# A nanobody against the acidic helical face of a Heliomicrobium carrier domain

A surface crowded with carboxylates poses a difficult chemical problem. Aspartate and glutamate are well solvated, and a binder that covers them must replace the water they lose with suitably placed partners. The site studied here, on a carrier domain-containing protein from Heliomicrobium, mixed these acids with glutamines and small nonpolar side chains across helices and an adjoining loop. All structures and outcomes described below were computed, and none was measured.

Target sequence: MQVERDRIVALIMDVLADVVEDEALPEGFPPKTDWNEQIKIFGRDGLLDSVGLVTLIVDVEQQVEEQTGRSIVLADERAMSQKQSPFQTIGTLADYVMTLF

Starting nanobody (VHH): QVQLVESGGGVVQTGDSLMLSCTVSGHTVSEYSYGWFRQTPRKQREFVAAITRIRDVPIYGNSVKGRFTVSRDNAKNMVYLRMNSLKPEDTAVYFCAVKSPESARRRRADSYAYWGQGTQVTVSS

This is the structural model for those sequences.
Amino acid sequence: MQVERDRIVALIMDVLADVVEDEALPEGFPPKTDWNEQIKIFGRDGLLDSVGLVTLIVDVEQQVEEQTGRSIVLADERAMSQKQSPFQTIGTLADYVMTLF
Amino acid sequence: QVQLVESGGGVVQTGDSLMLSCTVSGHTVSEYSYGWFRQTPRKQREFVAAITRIRDVPIYGNSVKGRFTVSRDNAKNMVYLRMNSLKPEDTAVYFCAVKSPESARRRRADSYAYWGQGTQVTVSS
């Protein structure tokens, strides 16, 4: 069974919204109804700090396995230390997840 | 049909511990994710904790992290919430619920399909 990128984008968007469910979004950050894959997760102007990023990573791994049966690892040193981080936006993270299948 | 029954609520003092149980019938407990929510009269249900289907990963609301522990016993079809260092602010009706498998959201009440009737926890100062 083939996993479509659009499903992974939607999954990541839902996890991100869930991680920040109980928080007010920063001033000027798009409302959740306007989110798309360009939304910044971590880094400059990113929504999450390092604790929030770890929370998101763990839940994305869980949701991918729950919904697709595929076990993936996102929390490794190589992914987190890259200058072009896969965790920059919803889209870059989706692209990275797709490479792990 | 799925039924959830919470038990273990009661009146305790600040600093006490209490363990809530959720008895699950009509489902195999290991096949689902579960959540605990709480509600006071003036507020919407507040997310307390969740436990994932895969590898039993616990997830906590900010107000209870470090004090509460969620777990389950698949052989007994039970989900538990251990509450330590209780505060008056923890006073609420506590509900357990089964997460809808299609939702990736764990902290929202509308991601949960079946709910128990609730058990009252009252923490006096």

Residues are numbered sequentially along each chain, not by an antibody scheme. Each mutant was made from the running best and compared with it.

The starting binder engaged the site through its CDR2 and CDR3 loops. In CDR2, T52, I54 and R55 met target Q62, E65 and E66. In CDR3, A104 lay against target Q63, and the arginines R105 to R108 faced acids that included target D18 and E21.

## CDR2 and the arginine-rich CDR3

The CDR2 substitution I54→T ranked far worse than the starting design. Isoleucine had rested against target E65 and E66, whereas threonine reached only E65. Binder R55 gained a salt bridge to target E61, but binder T52 and R106 lost their bonds to target Q62 and E66, respectively. Glutamate has a nonpolar stem beneath its charge, which the larger isoleucine may have covered better.

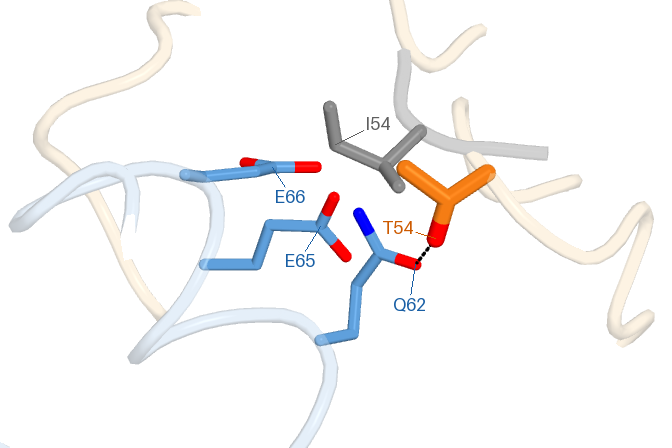
I54→T beside target Q62, E65 and E66, with the old side chain in gray, the new one in orange and target residues in blue. Throughout, dashed lines are the polar contacts of just the one model drawn; the text follows the consensus of the predictions, so the two can differ.

With R105→H/R106→H in CDR3, predicted affinity was much lower. R105 had lain along target D14, A17 and D18 and formed salt bridges with D18 and E21, while R106 had paired with target D59 and E66. The mutant could not be placed reliably on the target. Histidine is shorter than arginine and mostly neutral, so lost charge pairing was a plausible cause, although the two positions were not separated.

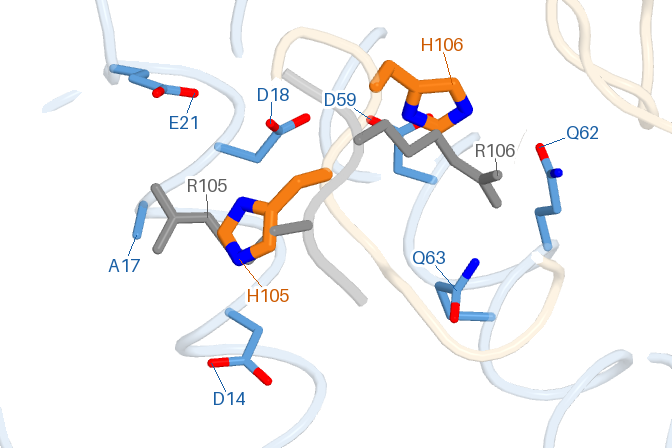
R105→H/R106→H with target D14, A17, D18, E21 and D59.

K99→I, near the start of CDR3, was predicted to destabilize the complex. Lysine had only grazed target Q63, while isoleucine settled against target V54 and V58 with the binder in a different orientation. The nonpolar match was chemically reasonable, but it belonged to another arrangement of the complex, and the local contacts did not explain the loss.

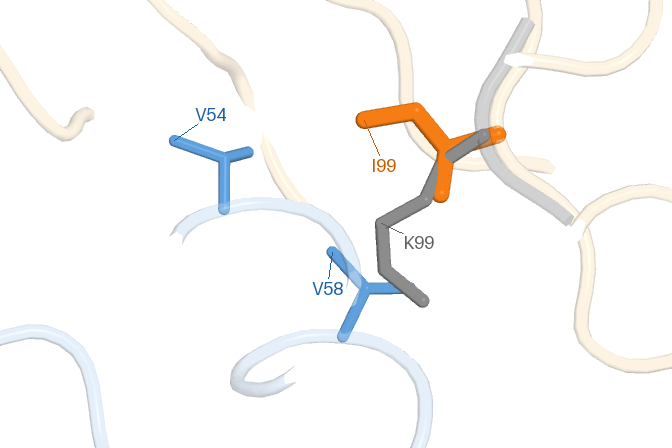
K99→I near target V54 and V58, with the old binder laid onto the new pose.

The CDR3 mutant R105→S/R108→T ranked far worse. Both arginines had formed salt bridges to target E21, and R105 also to target D18. No dependable binding geometry emerged for the mutant. Short hydroxyl side chains offer neither the reach nor the charge of arginine, which probably mattered at one or both positions.

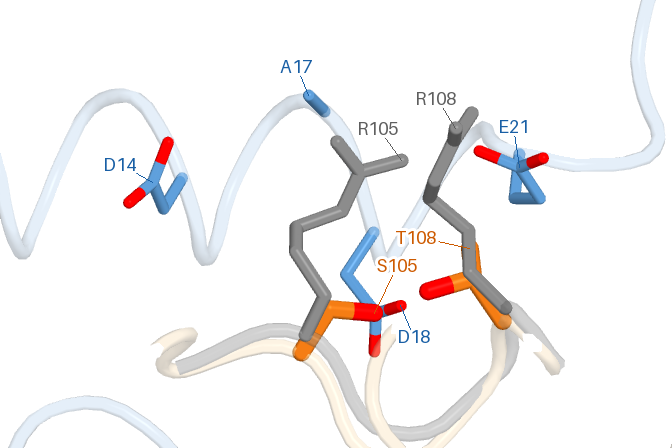
R105→S/R108→T laid onto the earlier design's pose, with target D14, A17, D18 and E21.

Changing both loops through I54→Q/R106→A gave a much lower predicted affinity. Glutamine kept contact with target E65 but not E66. Alanine preserved the backbone hydrogen bond to target D18 and gave up the salt bridges to target D59 and E66. New pairings, of binder R55 with target E61 and binder R107 with target D59, evidently did not compensate. Since replacing I54 alone had already been costly, the loss could not be assigned to position 106.

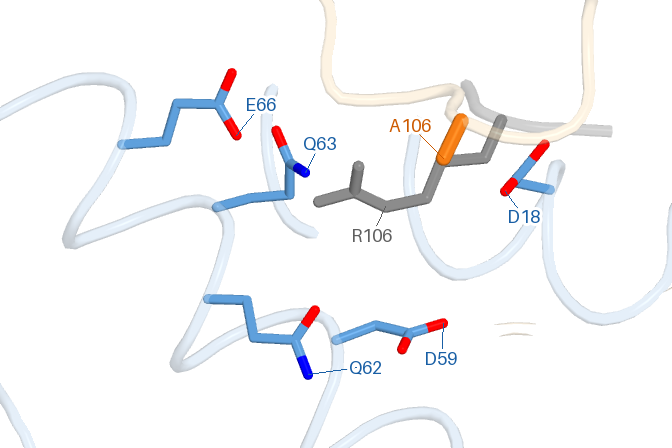
R106→A with target D18, D59, Q62, Q63 and E66.

V57→Y/R106→T, also spanning both loops, ranked better and became the running best. Valine had scarcely reached target V58 and Q62. Tyrosine lay across target V54, T55 and V58 and hydrogen-bonded to T55, its ring and hydroxyl suiting a nonpolar patch with a polar member. Threonine at 106 lost the arginine's salt bridges but kept the backbone bond to target D18.

Nearby, binder S33 and R53 replaced T52 in bonding to target Q62, and R53 replaced R55 as the partner of target E65. The tyrosine was a plausible source of the gain, but neither substitution was tested alone.

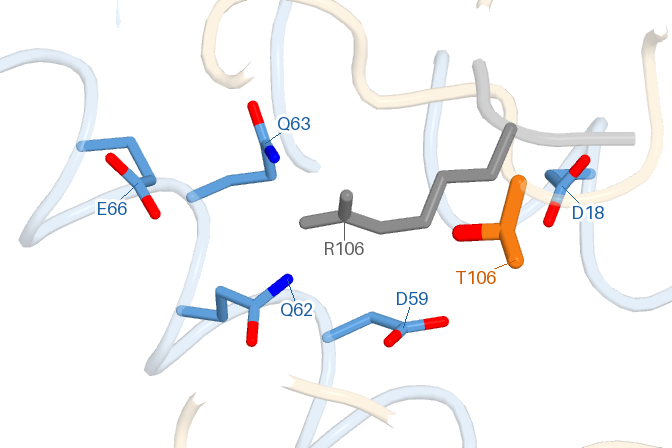
R106→T with target D18, D59, Q62, Q63 and E66.

## Around target Q62 and D18

In CDR2, R53→Y ranked worse than the new running best. Arginine had formed salt bridges with target E65 and E66 and a backbone hydrogen bond to target Q62, whereas tyrosine simply leaned on E66. Binder Y57 also lost its contact with target V54 and its bond to target T55. Although CDR3 gained polar contacts, the disturbance along CDR2 may have outweighed them.

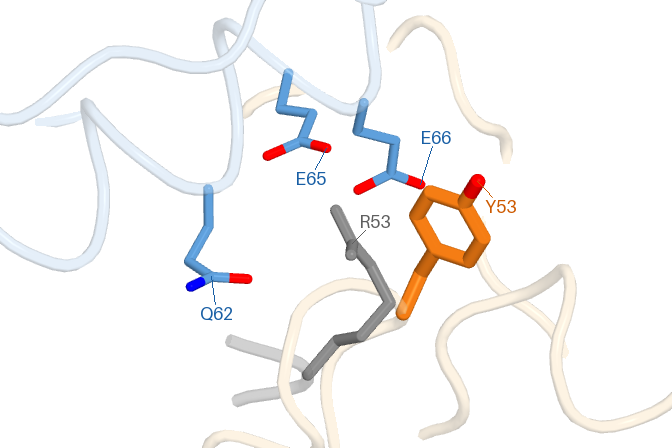
R53→Y beside target Q62, E65 and E66.

I54→T, repeated in this background, lowered predicted affinity. Here isoleucine had packed against target Q62 and bonded to it through the backbone, while threonine lay against target E65. The binder shifted, and its S33 and R53 exchanged their bonds to target Q62 for bonds to target E66. As in the earlier test, isoleucine seemed to help seat the binder around Q62.

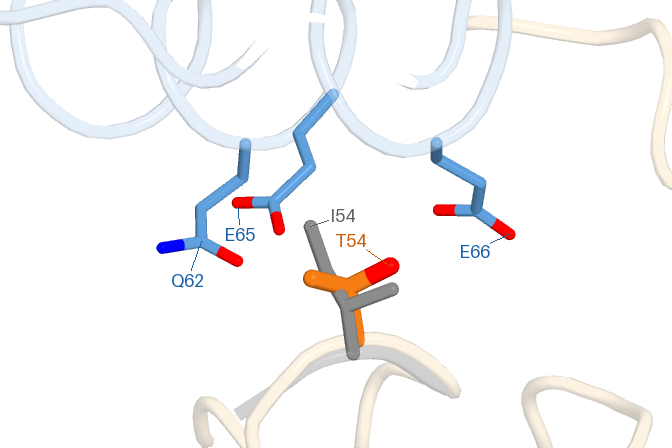
I54→T with target Q62, E65 and E66, the old binder laid onto the new pose.

The combination I54→T/E102→H was predicted to destabilize the complex. Threonine again traded target Q62 for E65. In CDR3, both glutamate and histidine at 102 only skimmed the target near Q67, and binder P101 lost its backbone bond to target Q63. Removing a negative charge might be expected to help against an acidic surface, but any such benefit was too small to rescue this mutant.

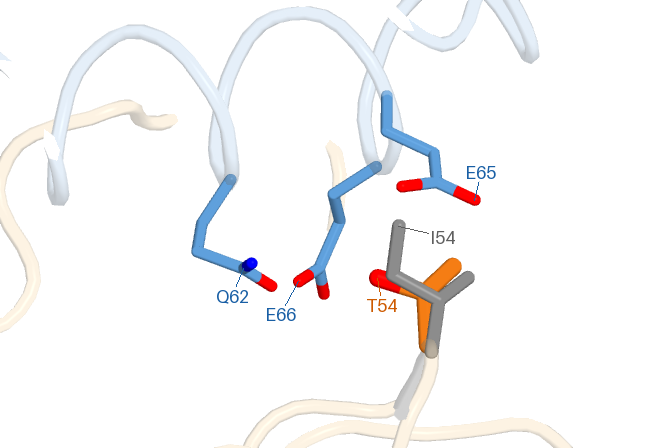
I54→T from the double mutant, near target Q62, E65 and E66, with the old binder superposed on the new pose.

A104→T/R107→W in CDR3 ranked far worse. Alanine had fitted against target D14 and Q63. R107 had held target D18 through hydrogen bonds and a salt bridge while lying against target E21. The mutant had no trustworthy pose, so its contacts were unknown. A bulky neutral indole seemed a poor replacement among these acids, although branching at 104 could also have contributed.

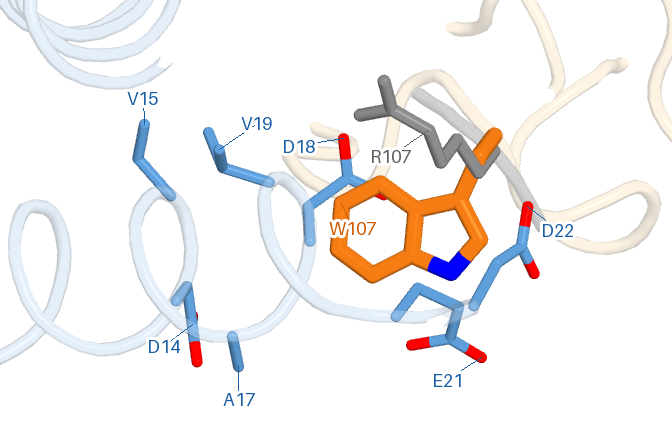
R107→W laid onto the earlier design's pose, among target residues including D14, D18, E21 and D22.

R53→L left predicted affinity essentially unchanged and was not carried forward. Leucine rested on target E66, with none of the arginine's salt bridges. In the shifted pose, binder R55 paired with target E65, binder T52 bonded to target Q62, and binder I54 reached target E66. A charge at 53 was therefore dispensable in this case, perhaps because its neighbours took over its partners.

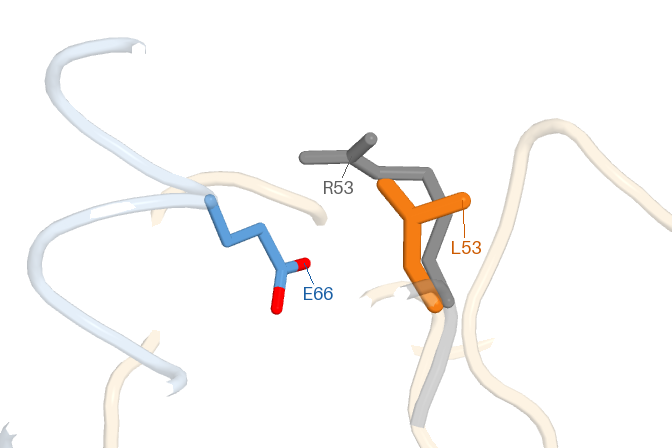
R53→L beside target E66, with the old binder laid onto the new pose.

R53→G/T106→N was predicted to destabilize the complex severely. Glycine retained only a marginal contact with target Q62, while asparagine kept the usual backbone bond from position 106 to target D18. Binder R55 and Y57 lost their packing against target V58 and V54, respectively. Glycine may have loosened CDR2 in a way that leucine did not, but an effect of the asparagine could not be excluded.

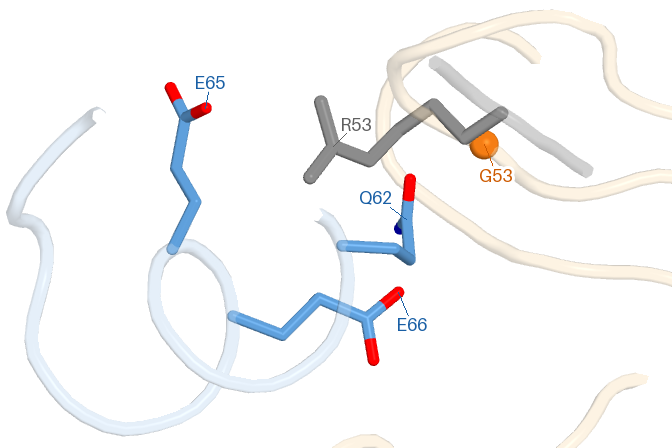
R53→G with target Q62, E65 and E66.

The single CDR3 substitution R105→G ranked far worse. Arginine's packing along target D14, A17 and D18 and its salt bridges to D18 and E21 gave way to a faint contact with D18. Bonds farther away were lost too, including that from binder Y57 to target T55. This mutant isolated position 105 and agreed with both earlier double mutants that had removed its arginine. The likeliest reading was that this patch favored a long, positively charged side chain.

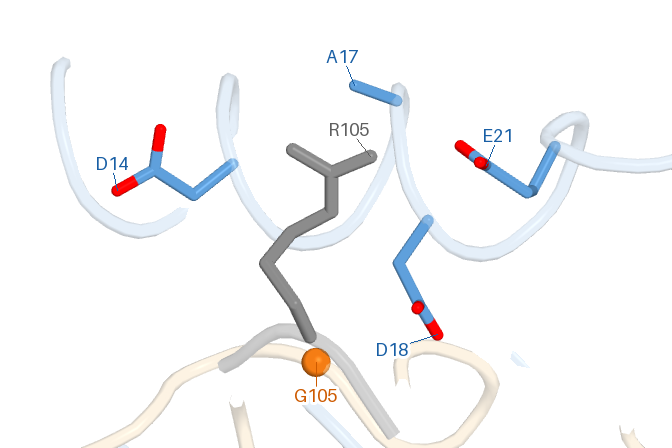
R105→G with target D14, A17, D18 and E21.

For S33→I/R53→N, in CDR1 and CDR2, predicted affinity was far lower. Serine had hydrogen-bonded to target Q62, whereas isoleucine found no persistent partner. Asparagine offered a hydrogen bond to target E66 in place of the arginine's salt bridges. Binder I54, R55 and Y57 each lost a contact as well, suggesting a wider unseating of CDR2 that could not be traced to either substitution alone.

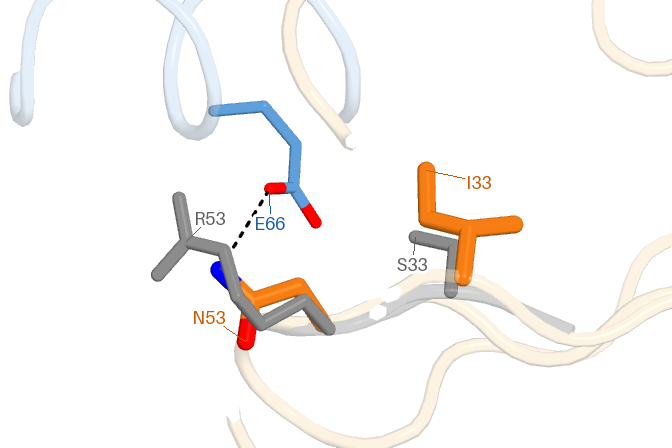
S33→I/R53→N with target E66, the old binder laid onto the new pose.

## CDR3 along target L11 to E21

A104→N was predicted to stabilize the complex and was carried forward. Alanine had touched target D14 and Q63 but had no polar side chain to offer them. Asparagine extended to target L11, stayed against D14 and hydrogen-bonded to it. The pose shifted, with binder T52 and R55 taking over bonds to target Q62 and E65 from S33 and R53, and the backbone of binder P101 bonding to target Q67. The gain belonged to this substitution and probably reflected a compact amide donating to a carboxylate, though the rearrangement may also have helped.

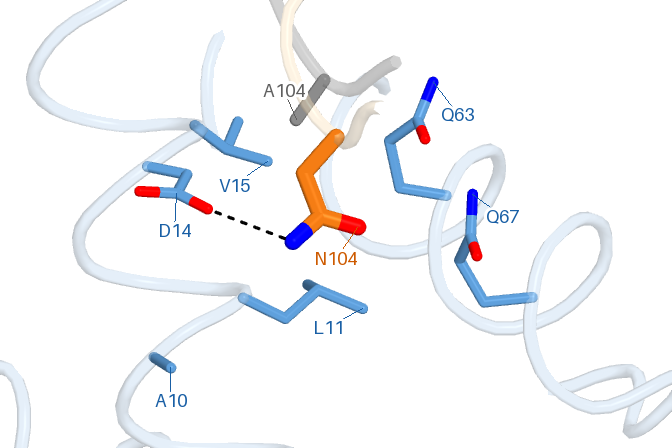
A104→N among target A10, L11, D14, V15, Q63 and Q67.

R108→N ranked about level with the running best, which kept its arginine. Asparagine remained against target E21 and replaced the salt bridge with a hydrogen bond. A neutral donor thus appeared sufficient here, which suggested that the earlier R105→S/R108→T result owed more to position 105, although threonine at 108 was never tested alone.

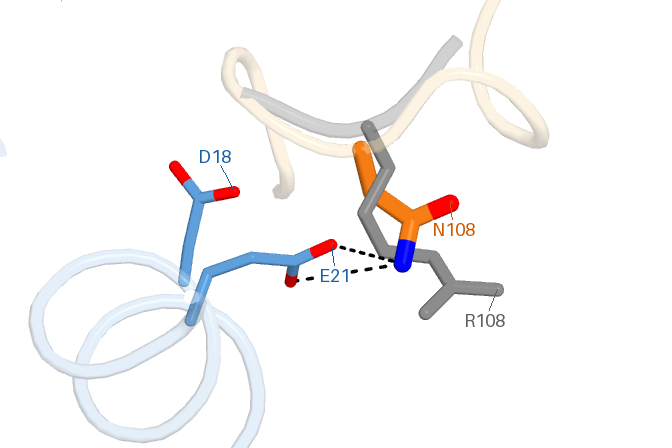
R108→N beside target D18 and E21.

## CDR2 along target T55 to Q62

With I59→H, predicted affinity was higher, and the mutant became the running best. Isoleucine had only brushed target D59, whereas histidine hydrogen-bonded to it. Binder R55 moved from target E65 to E61 and came to lie on target V58, while binder R107 lost its salt bridges to target D18 and D59. Giving the carboxylate a polar partner in place of a hydrocarbon neighbour plausibly accounted for the improvement.

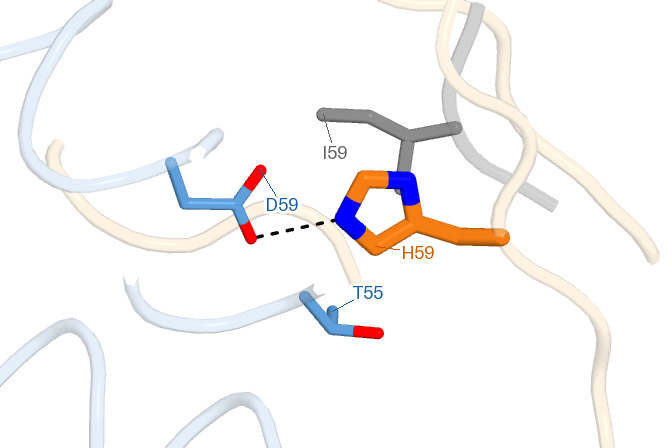
I59→H with target T55 and D59.

R55→K ranked worse and was not retained. Arginine had combined packing on target V58 with a salt bridge to target E61, but lysine made only glancing contact with target Q62. Binder R107 recovered its salt bridges, while binder T52, R53 and Y57 each lost a contact. Because the charge was conserved, the result pointed to arginine's greater reach and flat guanidinium group as the useful features.

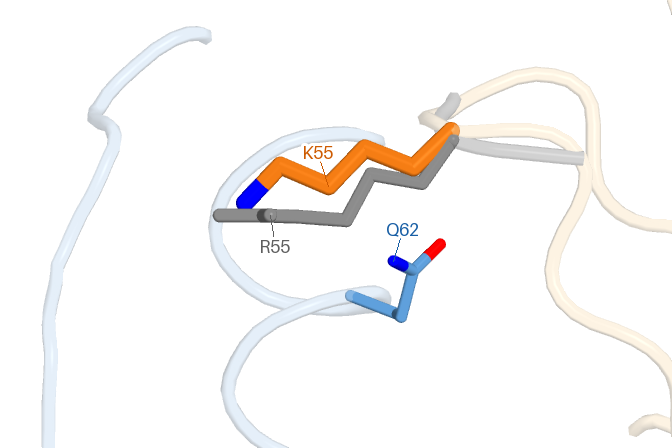
R55→K near target Q62, with the old binder laid onto the new pose.

## The interface as a whole

The best design carried V57→Y/I59→H/A104→N/R106→T. It ranked far better than the starting nanobody, and its interface was predicted with confidence.

Final sequence: QVQLVESGGGVVQTGDSLMLSCTVSGHTVSEYSYGWFRQTPRKQREFVAAITRIRDYPHYGNSVKGRFTVSRDNAKNMVYLRMNSLKPEDTAVYFCAVKSPESNRTRRADSYAYWGQGTQVTVSS

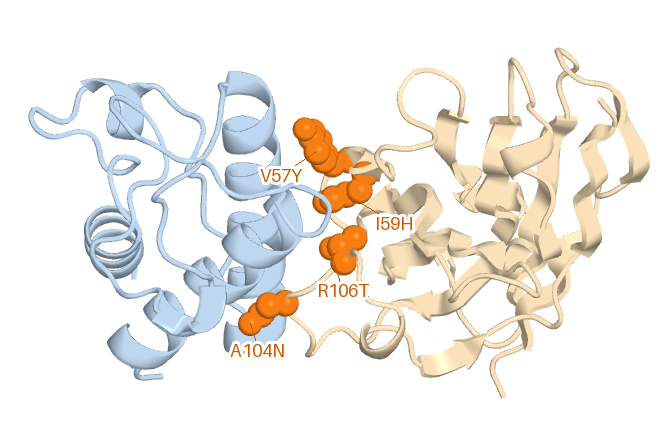
The final complex, with the target in pale blue, the binder in pale orange and side chains that differ from the start as orange spheres.

In CDR3, the predictions favored long cationic side chains facing the target's acidic stretch from D14 to D22. The evidence was clearest for R105. R107, which lay on target D18 and E21 and paired with D22 in the final model, was replaced only in a double mutant. Position 104 favored a small amide, with asparagine finally bonding to target D14, Q63 and Q67. Not every arginine was needed: position 108 accepted a neutral donor, and position 106, which held target D18 through its backbone, accepted threonine alongside Y57.

In CDR2, the predictions favored mixed chemistry. The preferred side chains were isoleucine at 54 against target Q62 and E65, arginine at 55 across target V58 and E61, and a hydrogen-bonding histidine at 59 facing target D59. Tyrosine at 57, introduced together with T106, covered the target's V54, T55 and V58 patch. Binder S33 and R53 again bonded to target Q62 in the final model, and position 53 tolerated leucine but fared worse with tyrosine.

The predictions argued against removing R105, exchanging I54 for threonine, treating lysine as equivalent to R55, or replacing K99, which finally bonded to target Q63, with isoleucine. Overall, they favored donors and charges placed to reach particular carboxylates, supported by nonpolar packing along the helix, more than positive charge in itself.